# Fitting a nanobody to an archaeal 4Fe-4S binding protein

A phenylalanine, set in a helix with a glutamate and a proline nearby, marked our site. The target was a 4Fe-4S binding protein from a Theionarchaea archaeon, possibly just one domain of it. Every structure and binding outcome here came from computation, not experiment.

Target: MWHNIPRERIPWFPTVDEEKCTGCRTCFEFCPHSVYEMKGDAVHVSHPYQCVVGCSNCQALCPQGAISFPDIREVRTLIAGLRKDEPPEEDTPRR

Starting nanobody: DVQLQASGGGSVQAGGSLRLSCVASQNISKFPGMGWYRQVPGSQRERVALIEDYGPYYAGSVEGRFTISRDNAKNSIYLQMNNLKPEDSAVYYCRAFDSESYWGQGTQVTVSS

The predicted pose of the binder on its target:
């Protein structure tokens, strides 16, 4: 859970452009949340939901510019909508 | 170009404490993170601690005994090492993360039983 929202409903995680990535391992070595795994010579985003919402440090570290994140403003808007869509308690009438 | 100078190593008895320091030649607030690594001859370097915006992180073997900290005014990070064990004996290196990695020179830590 992330602030009472299931983490899996928040699309904040890196995407790696395989055409730009050279396999330098920097993102894997840095991230303390185990978002990445190395599978052979390739980096994979194996645990996207372990990424800290709002963190893009690995993007800044990538020498090839191969890592991207969604626009934080769009994600914040989505989060606000998810809080409004939380199901009400069944026995609680609207006031 | 970033230069890192590590110091504070030495010899101590098991159960003792040491404090490592790493001074950077540039403002460390620009780095996404900084960390401490250690290496025993014949092995690869392993990370023992990382400090970044969302907190400090530790290897399981040192958690509860080591504390990483950052002082931006002194362009330095530190590693307070308490309750040292012979298994902690290694050369310790600091690292600053940028698009290129920067490493300090090693400082030897030797823990006698």

Numbering runs sequentially along each chain, not by an antibody scheme. At the start, binder Leu50, Glu52 and Phe97 surrounded that phenylalanine, target Phe30, while the binder's framework Arg47 hydrogen-bonded to the backbone of target Glu29 and Phe30. A script chose the swaps, always building on the current lead.

## 1. G33M+R95E+F97I+S99P

With these swaps, the nanobody was predicted to bind far more loosely. No reliable pose emerged. Binder Arg95 had formed a salt bridge with target Glu29, and binder Phe97 had rested against target Phe30 and Leu61. Reversing the charge and removing the ring were both plausible costs.

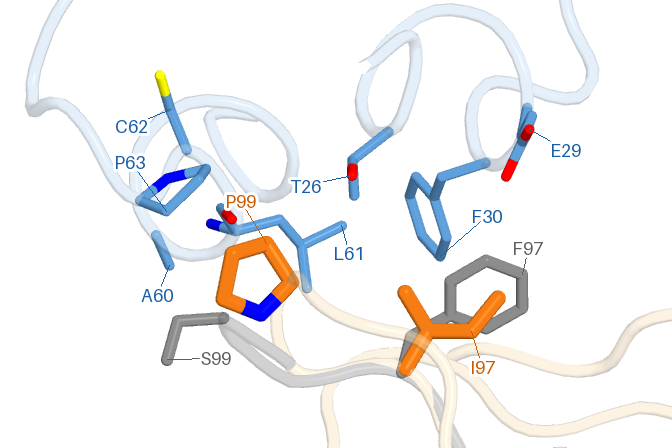
F97I+S99P overlaid on the starting pose near target Phe30, Leu61 and Pro63, with old side chains gray, new ones orange and target residues blue. The close-ups each come from a single predicted structure, whose polar contacts are dashed; the text goes by what most predictions agree on, which may be fewer bonds.

## 2. P32I+L50T+F97T

This variant seemed, in the model, to bind much less strongly than the current lead. Its placement was uncertain. Binder Leu50 and Phe97 had both covered target Phe30, and small, polar threonines probably sheltered that ring poorly.

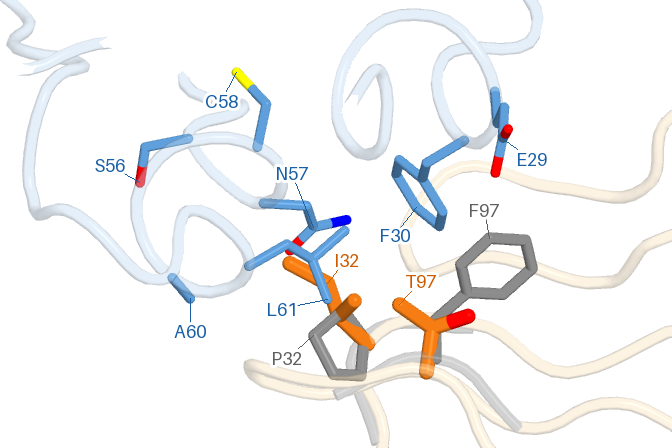
P32I+F97T overlaid on the starting pose near target Phe30, Asn57 and Leu61.

## 3. Y54L+Y57L+R95Y

In predicted binding, these swaps made the nanobody far inferior. It found no convincing position. Binder Tyr57 had lain against target Pro32 and His33, hydrogen-bonding to the histidine. Leucine could not supply that bond, nor could tyrosine replace binder Arg95's salt bridge.

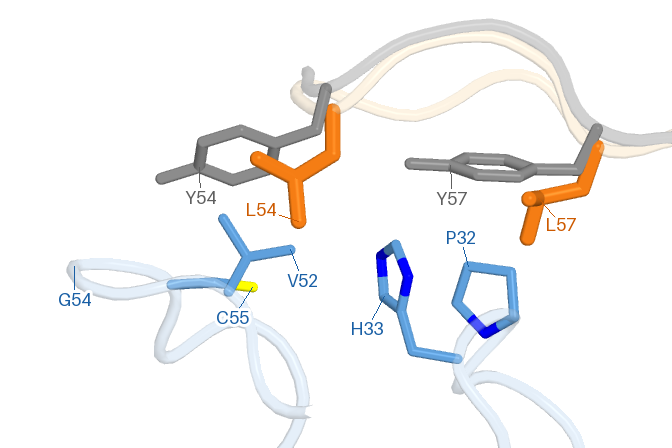
Y54L+Y57L overlaid on the starting pose near target Pro32, His33 and Val52.

## 4. K30E+Y54N+D98S

The modelled interaction benefited, and this variant became the current lead. Binder Asn54 only grazed target Val52 and Cys55, where tyrosine had packed, and binder Pro32 lost its contact with target Asn57. Binder position 30 still lacked a steady partner, and 98 stayed peripheral. The contacts did not explain the gain.

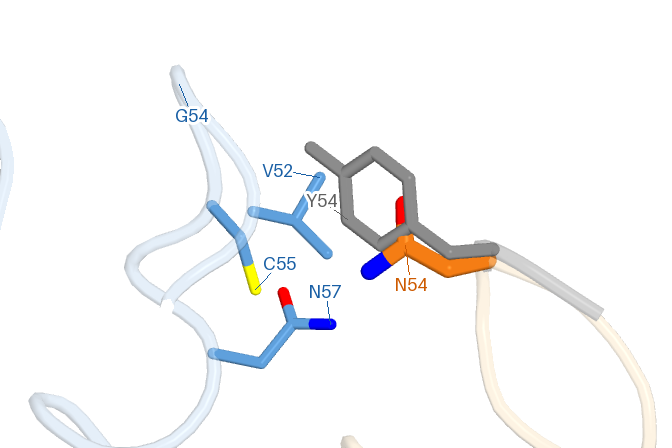
Y54N beside target Val52, Cys55 and Asn57.

## 5. G33Q+Y57A+F97Y+S98H

Here the computed binding was much looser. No pose could be trusted. Alanine removed the binder ring that had met target Pro32 and His33, while glutamine may have crowded target Phe30, which binder Gly33 had only brushed.

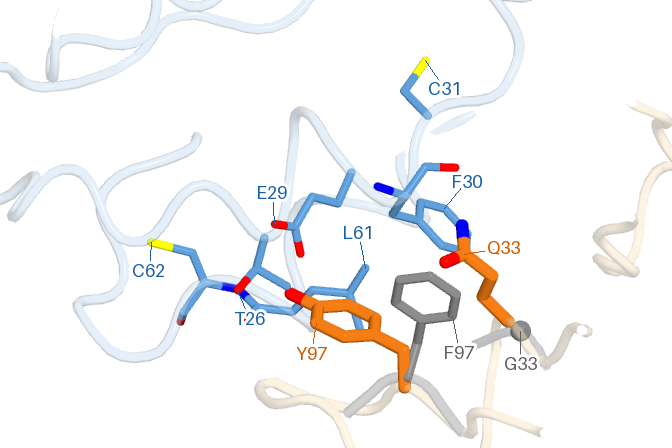
F97Y+G33Q overlaid on the lead's pose near target Phe30 and Leu61.

## 6. G33S+Y57F+R95K+S99E

This variant appeared far weaker than the current lead in predicted binding. Its position was unresolved. Phenylalanine lacked binder Tyr57's hydroxyl, the likely partner of target His33, and binder Glu99 brought charge where serine had touched nonpolar target Pro63.

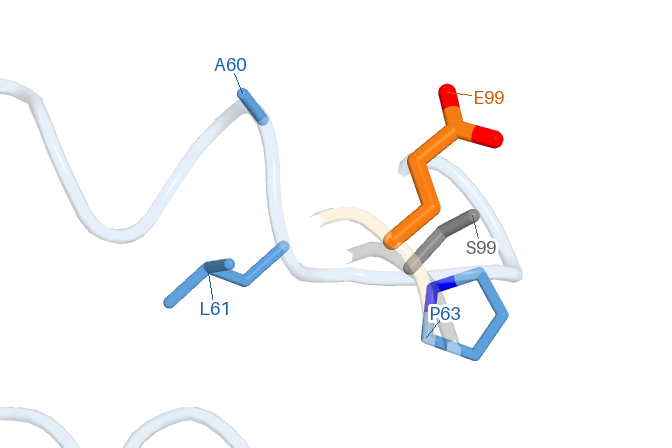
S99E overlaid on the lead's pose near target Leu61 and Pro63.

## 7. D53S

For binding, D53S was predicted to make the nanobody inferior. Yet binder Ser53 hydrogen-bonded to target Asn57, which aspartate had scarcely reached. Binder Tyr37 and Arg47 also gained bonds to the target backbone, at Glu29 and Cys31 respectively. These added contacts left the decline unexplained.

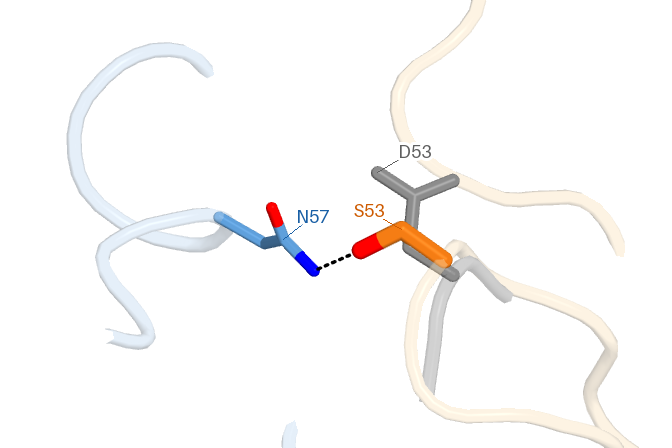
D53S beside target Asn57.

## 8. E52V+Y57M+S99R

The computed interaction suffered badly. No dependable pose remained. Binder Glu52 and Tyr57 had hydrogen-bonded to target Asn57 and His33 respectively, and nonpolar replacements probably left both partners unsatisfied.

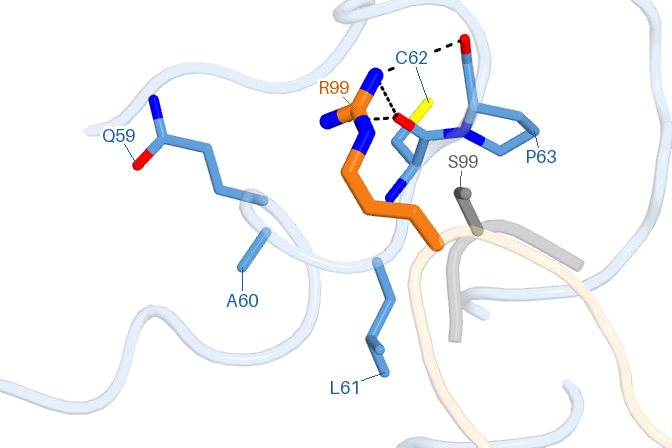
S99R near target Ala60, Leu61 and Pro63.

## 9. D53S+F97Y+S99P+E100S

This combination was predicted to bind more tightly and became the current lead. Binder Ser53 gained the hydrogen bond to target Asn57. Binder Tyr97 kept target Phe30 and Leu61 but no longer packed against Glu29, and binder position 100 still made no steady contact.

Binder Pro99 reached target Leu61 as well as Pro63, perhaps also stiffening CDR3. No single swap could take the credit, though D53S had hurt alone, suggesting that its companions mattered.

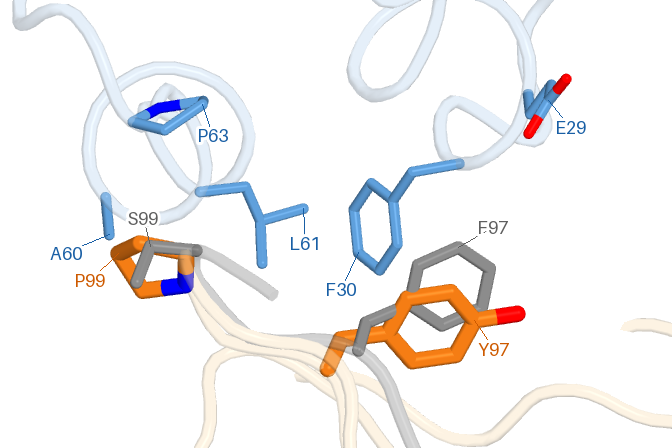
F97Y+S99P beside target Phe30, Leu61 and Pro63.

## 10. P32M+S53N+Y97F

The model suggested weaker binding than the current lead's. Binder Met32 added contact with target Ala60, and binder Phe97 kept tyrosine's packing. However, binder positions 52 and 53 lost their bonds to target Asn57, binder Tyr57 lost its bond to target His33, and binder Pro99 left target Pro63. Those losses apparently outweighed new bonds to the target backbone.

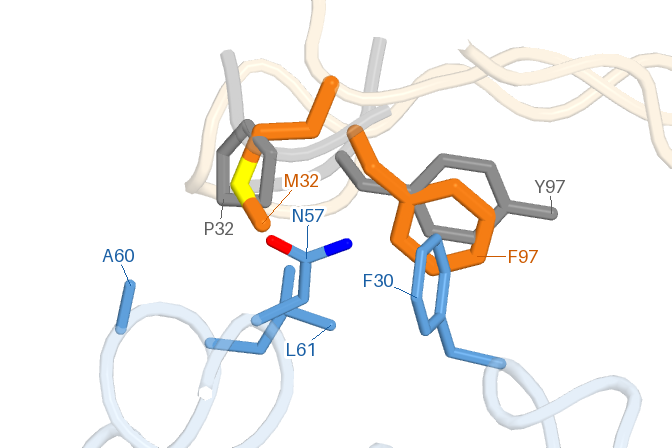
P32M+Y97F beside target Phe30, Asn57, Ala60 and Leu61.

## 11. E52L+Y57F+Y97W+S98Y

These swaps left the nanobody far behind in expected binding. It could not be placed reliably. The polar groups serving target Asn57 and His33 were gone, and tryptophan may have been too bulky against target Phe30 and Leu61.

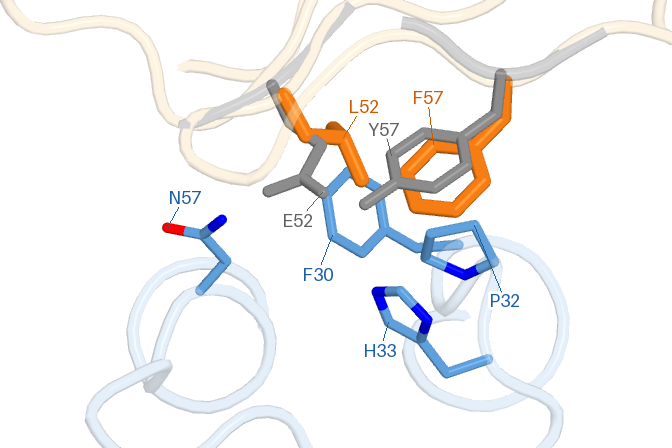
E52L+Y57F overlaid on the lead's pose near target Phe30, His33 and Asn57.

## 12. N54I+Y57R+Y97M

The predicted interaction deteriorated sharply. No clear arrangement emerged. Flexible chains replaced binder Tyr57 and Tyr97, plausibly sacrificing the flat surfaces that had fitted target His33 and Phe30.

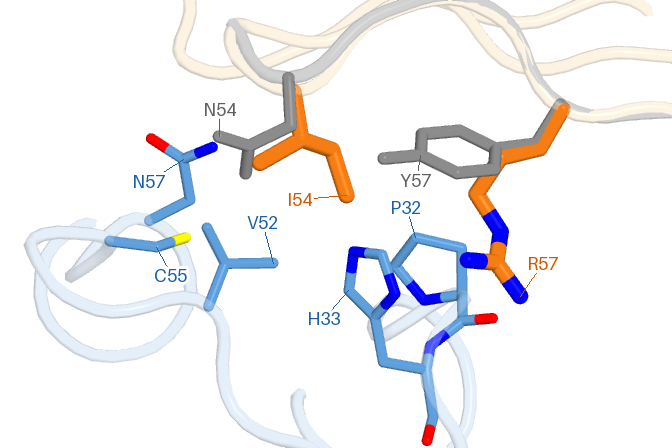
Y57R+N54I overlaid on the lead's pose near target Pro32, His33 and Val52.

## 13. P32K+E52D+Y57V

With these swaps, modelled binding became far looser. The pose was doubtful. Lysine put charge where binder Pro32 had met target Asn57 and Leu61, aspartate shortened a partner of target Asn57, and valine removed the ring beside target His33. Their effects could not be separated.

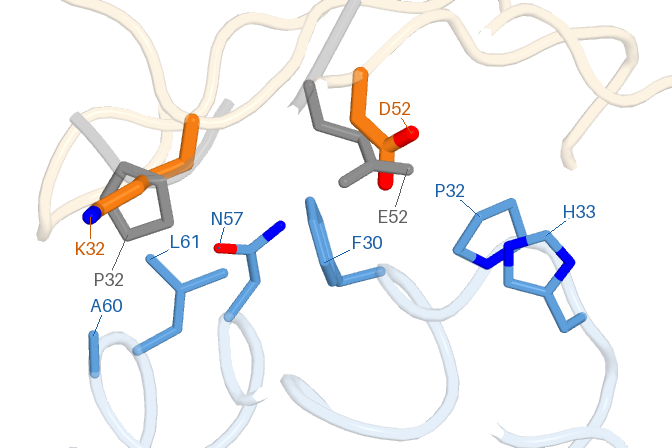
P32K+E52D near target Phe30, Asn57 and Leu61.

## 14. G33K+L50Y+N54G

This variant seemed, by computation, to bind much less strongly. It lacked a credible pose. Binder Gly33 and Leu50 had both bordered target Phe30, so enlarging them may have left that ring too little room.

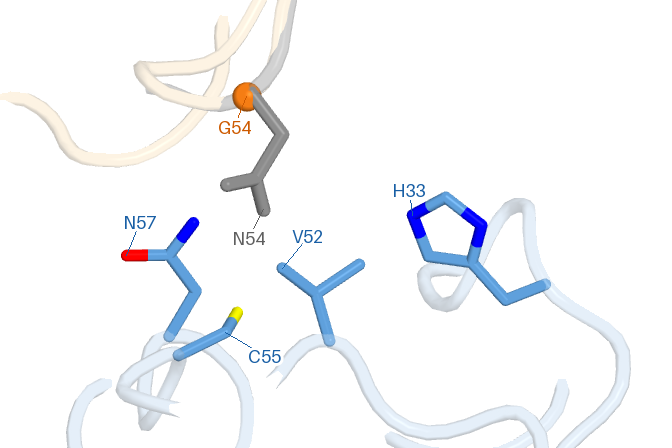
N54G overlaid on the lead's pose near target Val52 and Cys55.

## 15. S53K+N54D+Y57N+P99M

As a binder, this variant was predicted to be greatly inferior. Its docking was uncertain. Binder Ser53's bond to target Asn57, binder Tyr57's packing against target His33 and binder Pro99's fit against target Pro63 were all possible casualties.

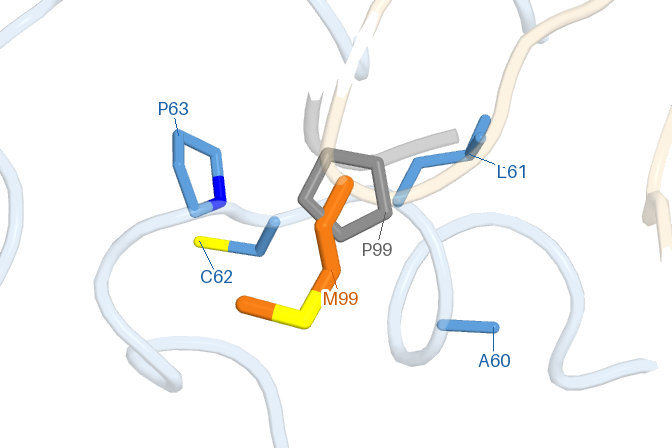
P99M overlaid on the lead's pose near target Leu61 and Pro63.

## 16. E52D

The computed interaction benefited from E52D, which was carried into the current lead. Like glutamate, binder Asp52 lay against target Phe30 and hydrogen-bonded to target Asn57. The shorter acid perhaps held those contacts with less flexibility to lose. In hindsight, variant 13's trouble probably involved its other swaps.

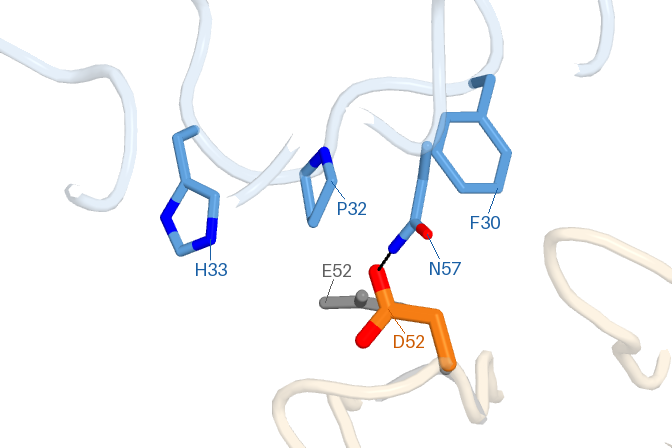
E52D beside target Phe30 and Asn57.

## 17. L50I+Y57N+P99W

These swaps were predicted to loosen binding greatly. No settled pose appeared. Binder Leu50 and Tyr57 had shared target Pro32, and reshaping both may have spoiled that fit. Tryptophan might also have crowded target Leu61 and Pro63.

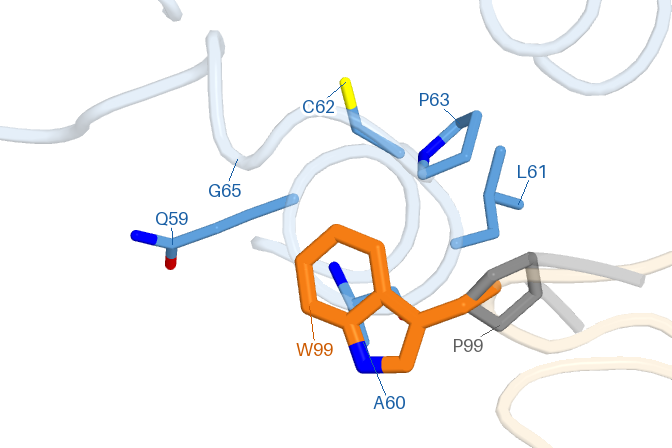
P99W overlaid on the lead's pose near target Leu61 and Pro63.

## 18. G33P+S53N+P99Q

Modelled binding looked far weaker than the current lead's. Binder Pro33 pressed against target Phe30, and binder Asn53 kept the bond to target Asn57, but the pose shifted. Binder Pro32 lost target Asn57, Ala60 and Leu61, while binder Gln99 retained only target Leu61. Filling the glycine's space may have displaced CDR1.

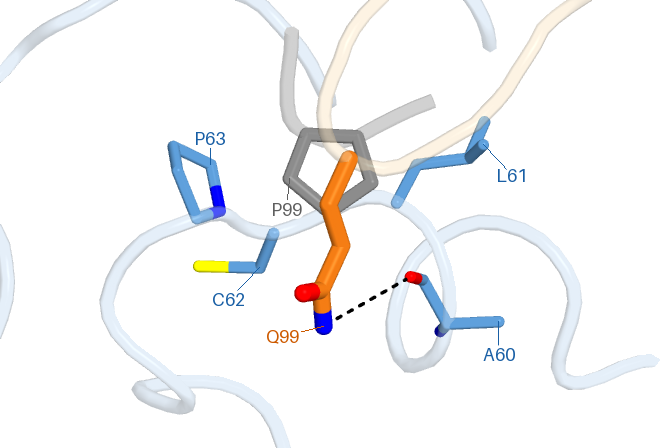
P99Q near target Leu61 and Pro63.

## 19. P32Y+N54M+Y57F+S98L

In expected binding, these swaps made the nanobody much poorer. No trustworthy placement resulted. Tyrosine may have overfilled binder Pro32's niche against target Asn57, Ala60 and Leu61, while binder Phe57 offered target His33 no hydroxyl.

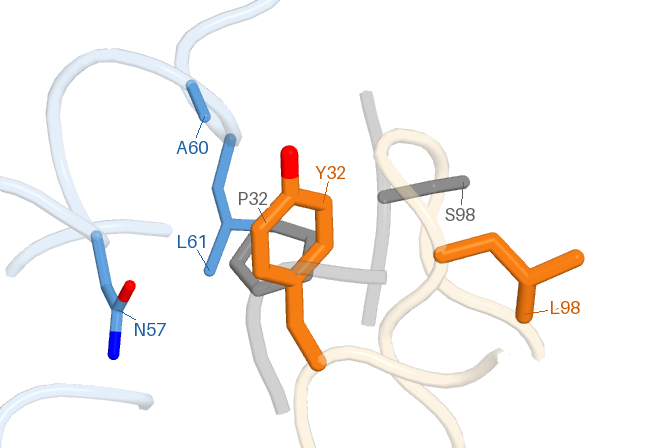
P32Y+S98L near target Asn57, Ala60 and Leu61.

## What this target wanted

The best design was variant 16, carrying K30E+E52D+D53S+Y54N+F97Y+D98S+S99P+E100S. Its predicted binding was far better than the starting nanobody's, with moderate confidence in the modelled interface.

Final nanobody: DVQLQASGGGSVQAGGSLRLSCVASQNISEFPGMGWYRQVPGSQRERVALIDSNGPYYAGSVEGRFTISRDNAKNSIYLQMNNLKPEDSAVYYCRAYSPSSYWGQGTQVTVSS

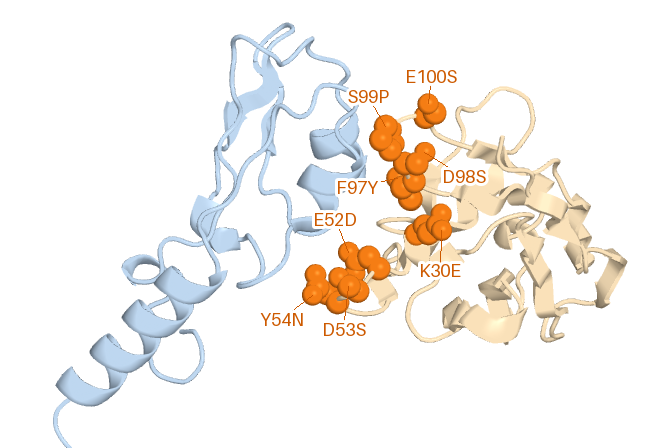
The final complex, with the target pale blue, the binder pale orange and side chains that differ from the start as orange spheres.

The predictions favored nonpolar cover for target Phe30, supplied by binder Leu50 and an aromatic ring at 97, with binder Arg47 holding the adjacent target backbone. Compact binder prolines at 32 and 99 met target Leu61. For target Asn57, they favored short polar partners: binder Asp52, the only swap to help in isolation, and Ser53, which succeeded only in combination. Binder position 54 did not need a ring.

They also favored keeping binder Tyr57 against target Pro32 and His33. Every variant replacing it, or binder Gly33, Leu50 or Arg95, fared far worse, although those swaps never came alone and Arg95's salt bridge was not among the final contacts. The changes to avoid, as far as the predictions went, were crowding target Phe30, stripping its cover, and removing the hydrogen-bond partners of target His33 and Asn57.